# Side-chain preferences at the surface of a ParE-like toxin domain

## The covered surface

The surface covered by the starting binder was built largely from loops, with a prominent phenylalanine lying between a proline-rich stretch and a short, polar helix. It belonged to a ParE-like toxin domain-containing protein from Cedecea sp. NFIX57, and the binder was a 91-residue minibinder.

Target sequence: MPRTNVVEAVPGLTLASPAPPACLSKANRQVMAFREGAHNYCQLKDRRQKGVLKINVGPFWRLFSRNNGESWVLMTHERYDTERKKKR

Starting binder sequence: SIRARLRNIAYLAAEAIMEEVKGDPDAYRKIHKILAKALRRVAAETSPKRKVRIFRNGLEEAYKHAPKGQRRAFLRIANKAIREMERVANQ

Binder helices 1 and 2 converged on the target's Phe60. Helix 1 also reached the target's Pro20, while helix 2 ran past its His77, Glu78 and Asp81. All structures and changes in binding described here came from computation, and none was measured. Each design applied substitutions to the best design so far, initially the starting binder.

## The pocket around Phe60

The first design combined Arg7Lys, Tyr11Asn and Leu35Asp. Arg7 had grazed the target's Ser17 and Pro18, Tyr11 had lain against its Phe60, Thr76 and His77, hydrogen-bonding to the last, and Leu35 had touched Phe60. Predicted affinity fell below that of the starting binder. No reliable pose emerged, but exchanging an aromatic ring and a leucine for small polar groups plausibly left Phe60 poorly covered.

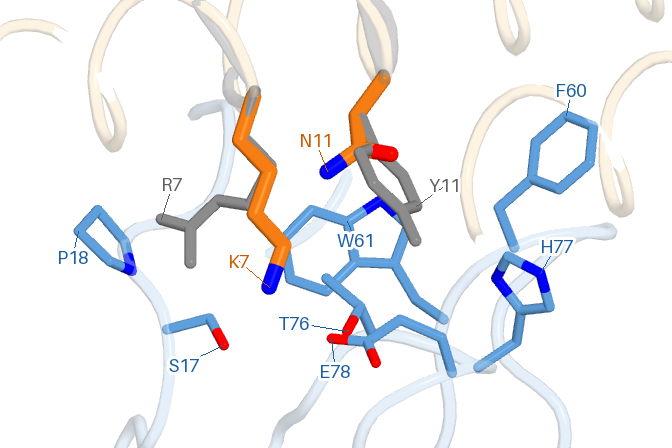
Tyr11Asn and Arg7Lys laid onto the earlier pose near target Pro18, Phe60 and His77, with old side chains gray, new ones orange and target residues blue. In every panel, a dashed line is a polar contact in that particular model; some don't hold up in repeat predictions, and the text doesn't count them.

Ala14Asn and Ala36Leu came next. Ala14 had sat against the target's Phe60, and the backbone of Ala36 had hydrogen-bonded to its His77. The model indicated a greatly weakened interface. It could not place the binder with confidence; asparagine may have been too large and polar beside Phe60, although the leucine could also have contributed.

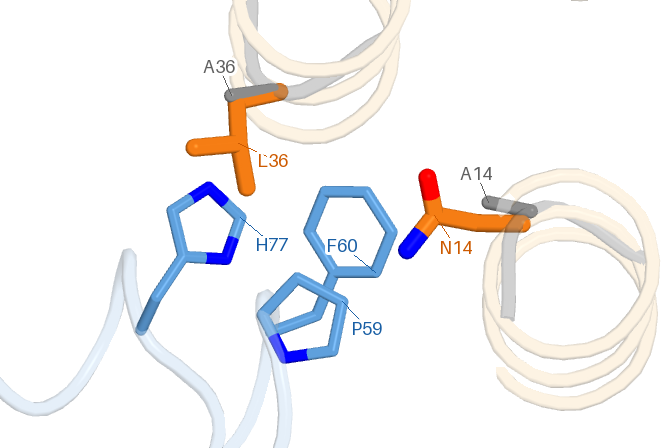
Ala36Leu and Ala14Asn laid onto the earlier pose, with target Pro59, Phe60 and His77.

Tyr11Arg was paired with Tyr28Thr, replacing the ring that met the target's Phe60, Thr76 and His77 and another that only brushed its Pro59. The pair appeared highly detrimental to predicted binding. The pose was uncertain, but position 11 was the likelier cause, since a flexible, charged arginine is a poor substitute for a ring among aromatic neighbours.

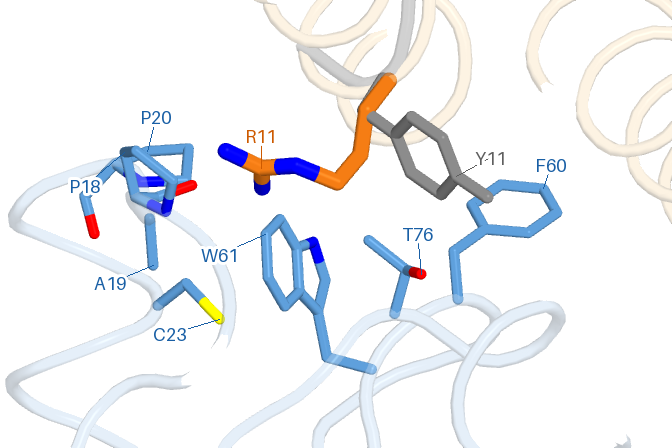
Tyr11Arg laid onto the earlier pose, with target Pro20, Phe60, Trp61 and Thr76.

Ala14Glu and Glu15Ser altered adjacent residues, the first resting on the target's Phe60 and the second skimming its Pro59, Phe60 and Trp61. Relative to the best design so far, this was expected to harm binding severely. No dependable pose was found. A carboxylate pressed against Phe60 would shed water without gaining a partner, which could explain the loss.

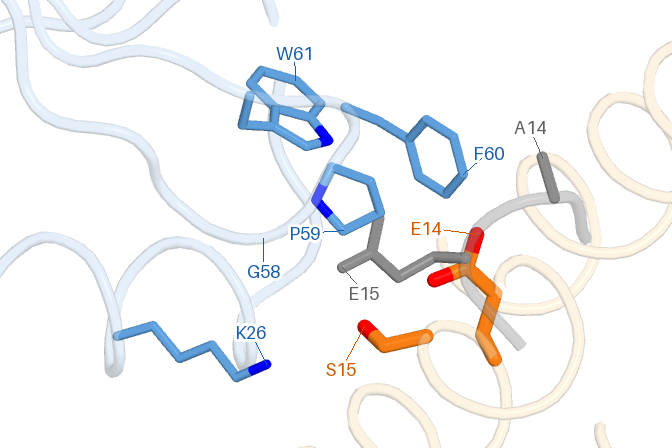
Glu15Ser and Ala14Glu, with target Lys26, Pro59, Phe60 and Trp61.

Glu15Met accompanied Leu39Trp. Glu15 had been peripheral, whereas Leu39 had fitted against the target's Phe60 and His77. Computed affinity stood far below that of the starting binder. The binder's position was unresolved, and the bulky indole may simply have overfilled a space suited to leucine.

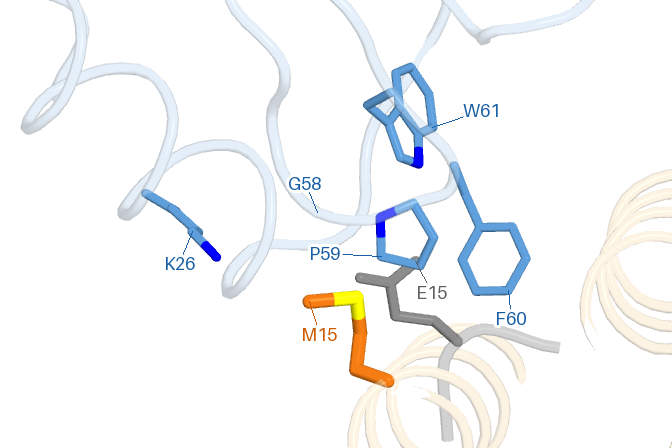
Glu15Met, with target Lys26, Pro59, Phe60 and Trp61.

Tyr11Ala and Leu12Ile removed the ring beside the target's Phe60 and His77 and reshaped the side chain touching its Pro20. According to the model, they weakened the interface. No trustworthy contacts could be assigned. Losing the tyrosine's broad surface seemed more consequential than exchanging leucine for its isomer, though the two were not separated.

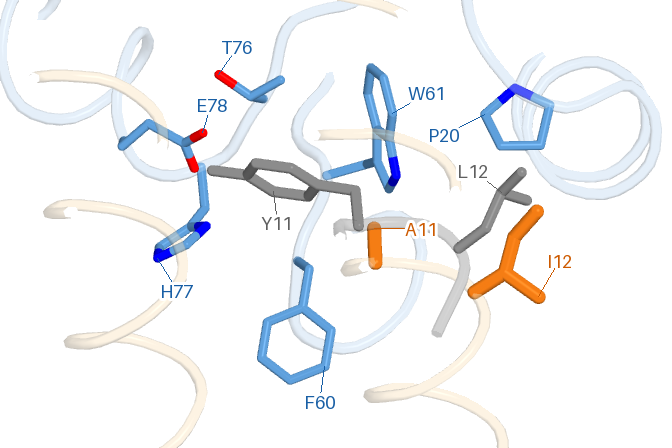
Tyr11Ala and Leu12Ile, with target Pro20, Phe60, Thr76 and His77.

Ala14Tyr and Ala43Tyr enlarged alanines that had contacted the target's Phe60 and Glu78, respectively. In the prediction, they appeared strongly detrimental to binding. The complex had no well-defined arrangement, perhaps because a ring at either site prevented the helices from approaching closely.

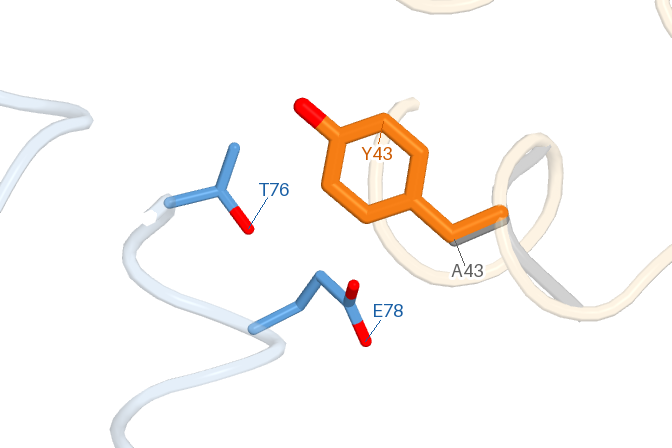
Ala43Tyr laid onto the earlier pose, with target Thr76 and Glu78.

## Helix 2 and the surface near His77

Glu15Met returned with Ala36Phe and Leu39Asn. Glu15 had made only glancing contacts, Ala36 a backbone hydrogen bond to the target's His77, and Leu39 contacts with its Phe60 and His77. This combination was predicted to be much worse for binding than the best design so far. The pose remained doubtful, but a short polar asparagine would probably have surrendered leucine's hydrophobic packing.

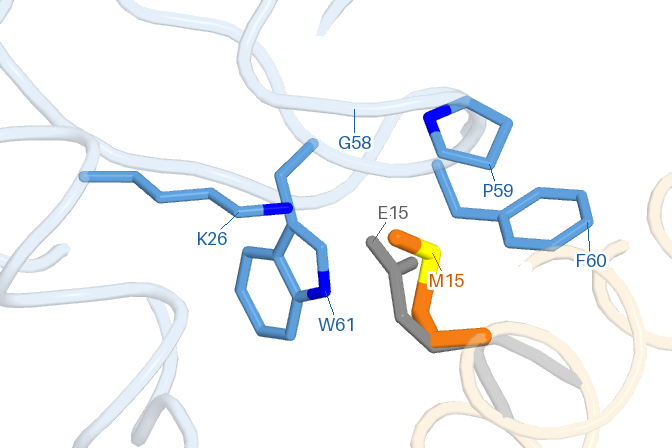
Glu15Met laid onto the earlier pose, with target Lys26, Pro59, Phe60 and Trp61.

Another design joined Glu15Asp, Ala36Tyr and Ala43Val, at positions that had skimmed the target's Pro59 to Trp61, hydrogen-bonded to its His77 and touched its Glu78, respectively. Predicted affinity rose above that of the starting binder, and all three substitutions were carried forward. Tyr36 kept the backbone hydrogen bond, leaned on His77 and added a hydrogen bond to the target's Asp81. Asp15 and Val43 kept their predecessors' contacts, while binder Asn8 newly met the target's Pro20. A ring bearing a hydroxyl plausibly suited this polar edge, but no substitution could be credited alone.

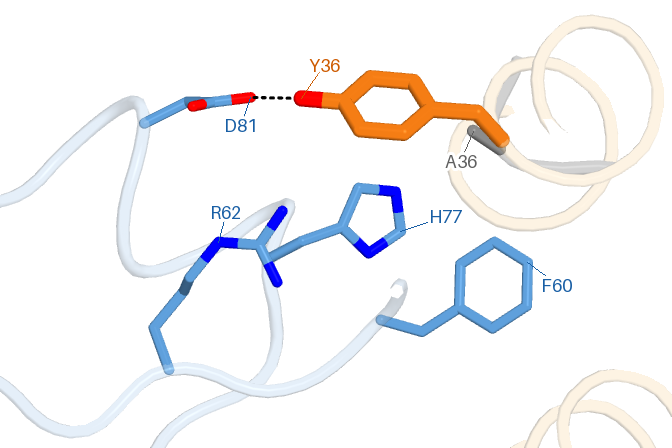
Ala36Tyr, with target Phe60, Arg62, His77 and Asp81.

Leu39Arg was then made by itself, replacing the side chain lodged against the target's Phe60 and His77. The model reported a far weaker interface than in the best design so far. Although it gave no convincing pose, the loss here belonged to a single substitution. Burying a long, charged side chain beside Phe60 was presumably costly.

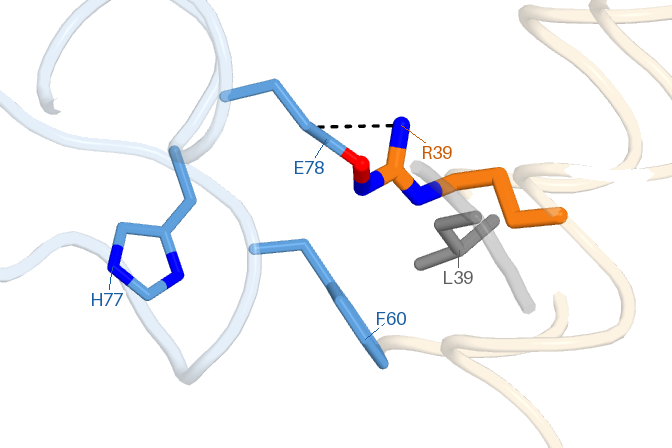
Leu39Arg, with target Phe60, His77 and Glu78.

Tyr11Trp, Asp15Ala and Leu39Phe followed. Tyr11 by then touched the target's Trp61 as well as Phe60, Thr76 and His77; Asp15 was marginal, and Leu39 still met Phe60 and His77. The set appeared very damaging to modelled binding. The binder could not be positioned reliably. Both larger side chains were hydrophobic, suggesting that shape mattered here as well as nonpolar character.

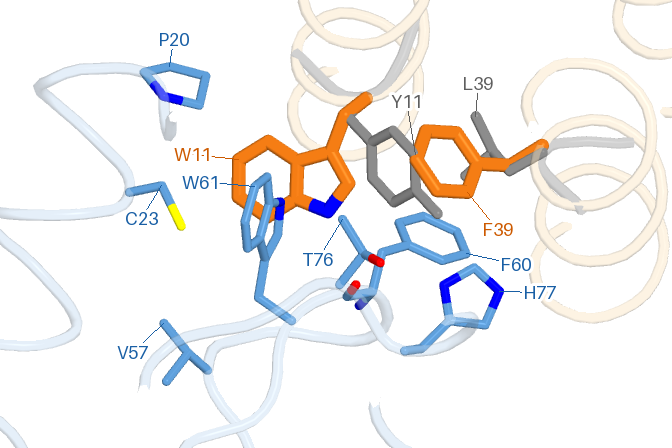
Tyr11Trp and Leu39Phe laid onto the earlier pose, with target Phe60, Trp61 and His77.

Tyr11Arg, Ala14Ser and Leu35Gln changed residues that had all contacted the target's Phe60. Compared with the best design so far, they were expected to impair binding greatly. No firm pose resulted. Each made the phenylalanine's surroundings more polar, probably eroding the hydrophobic centre of the interface.

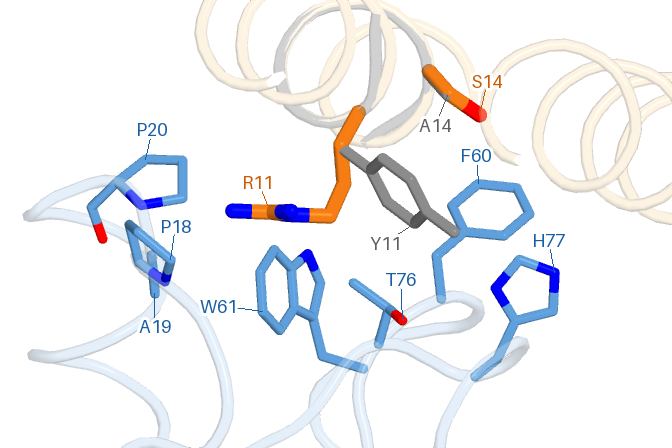
Tyr11Arg and Ala14Ser laid onto the earlier pose, with target Pro20, Phe60, Trp61 and His77.

Ala14Asp was combined with Tyr36His and Arg40Tyr. Ala14 had faced the target's Phe60, Tyr36 had engaged its His77 and Asp81, and Arg40 had lain along its Glu78 while forming a salt bridge with Asp81. Computed affinity dropped far below that of the best design so far. The new contacts were indeterminate, but placing a charge beside Phe60 and removing a salt bridge were both plausible causes.

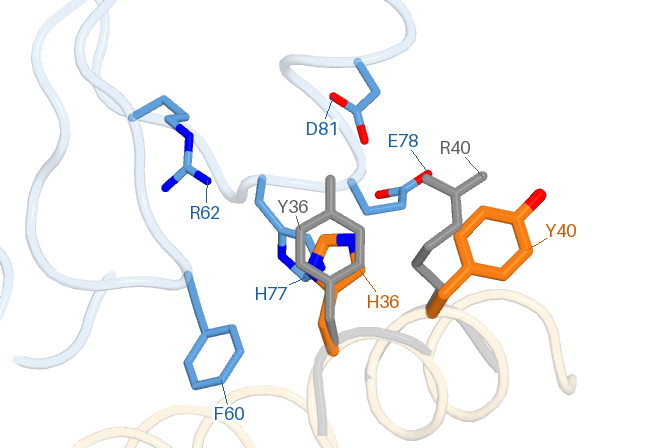
Tyr36His and Arg40Tyr laid onto the earlier pose, with target His77, Glu78 and Asp81.

## The proline-rich loop and the acidic edge

Arg7Val was made together with Tyr36Ala, which restored the original alanine. Arg7 had by then formed a hydrogen bond to the backbone of the target's Pro18, and Tyr36 had bonded to its His77 and Asp81. The model indicated a stronger interface, and both substitutions were retained. The pose shifted: Val7 made no persistent contact, and Ala36 settled against the target's Phe60. Binder Tyr11 left Thr76 and His77 for the target's Pro20, while Arg40 gained a salt bridge with Glu78. The smaller side chains may have allowed the binder to reseat, although the contacts alone did not explain the gain.

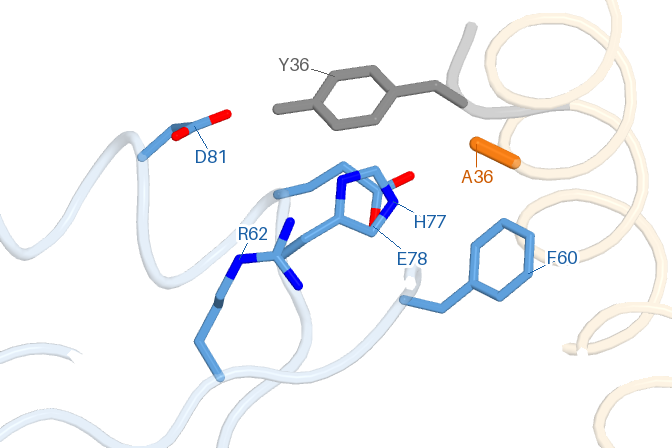
Tyr36Ala, with target Phe60, His77, Glu78 and Asp81.

Val7Tyr then changed only the valine, which had lacked any stable contact with the target. It appeared highly beneficial to predicted binding and was carried forward. Tyr7 rested on the target's Pro20, and binder Asn8 gained a hydrogen bond to the backbone of the target's Ala22. Tyr11 gave up Phe60 and reached the target's Ala22 and Cys23. Aromatic faces pack well against proline rings, so the tyrosine probably anchored helix 1 to a loop that valine had been too short to reach.

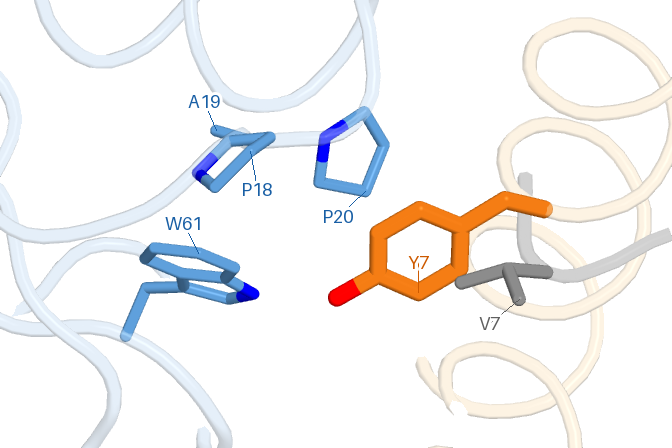
Val7Tyr, with target Pro18, Ala19, Pro20 and Trp61.

Leu12Phe, Ala36Gly and Arg40Ala replaced residues that had contacted the target's Ala22, Phe60 and Glu78, respectively, the last through a salt bridge. Relative to the best design so far, they were predicted to be severely detrimental to binding. Phe12 only grazed Ala22, Gly36 lightly brushed Phe60, His77 and Glu78, and Ala40 held no lasting contact. Lost packing and the missing salt bridge probably both contributed, and glycine may also have loosened helix 2.

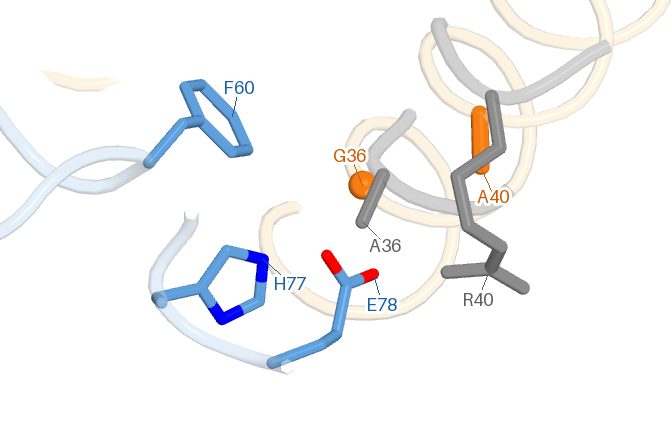
Ala36Gly and Arg40Ala, with target Phe60, His77 and Glu78.

## What the target wants from a binder

The best design overall was the one produced by Val7Tyr, which differed from the start by Arg7Tyr, Glu15Asp and Ala43Val. Its interface was modelled with confidence, and its predicted binding was far better than that of the starting binder.

Final binder sequence: SIRARLYNIAYLAADAIMEEVKGDPDAYRKIHKILAKALRRVVAETSPKRKVRIFRNGLEEAYKHAPKGQRRAFLRIANKAIREMERVANQ

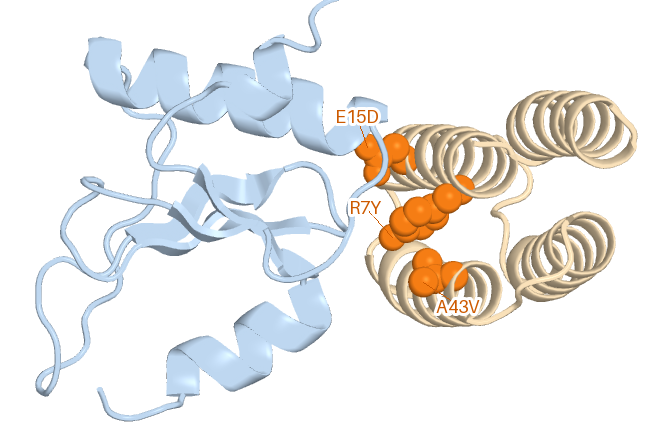
The whole final complex, with the target pale blue, the binder pale orange and side chains differing from the start as orange spheres.

The predictions favored a close, mainly nonpolar enclosure of the target's Phe60, formed by binder Ala14, Met18, His32, Leu35, Ala36 and Leu39. Alanine was preferred at 14 and leucine at 35 and 39, although only Leu39Arg isolated a loss at one of these sites. Position 36 accepted tyrosine in the earlier pose and alanine in both.

Along the proline-rich loop, the predictions favored tyrosine at binder position 7, the clearest individual gain. It was supported by Asn8 bonding to the target's backbone, Leu12 against the target's Ala22, and Tyr11 spanning its Pro20, Ala22, Cys23 and Trp61. At the margins, binder Asp15 paired with the target's Lys26, Arg40 with its Glu78, and His32 with the backbone of its Pro59, though none was tested alone.

The predictions argued against replacing Tyr11, putting polar or bulky groups at 14 and 39, making 35 polar, or removing the charge at 40. They favored a snug hydrophobic centre, an aromatic ring on the target's Pro20, and complementary charges at the rim.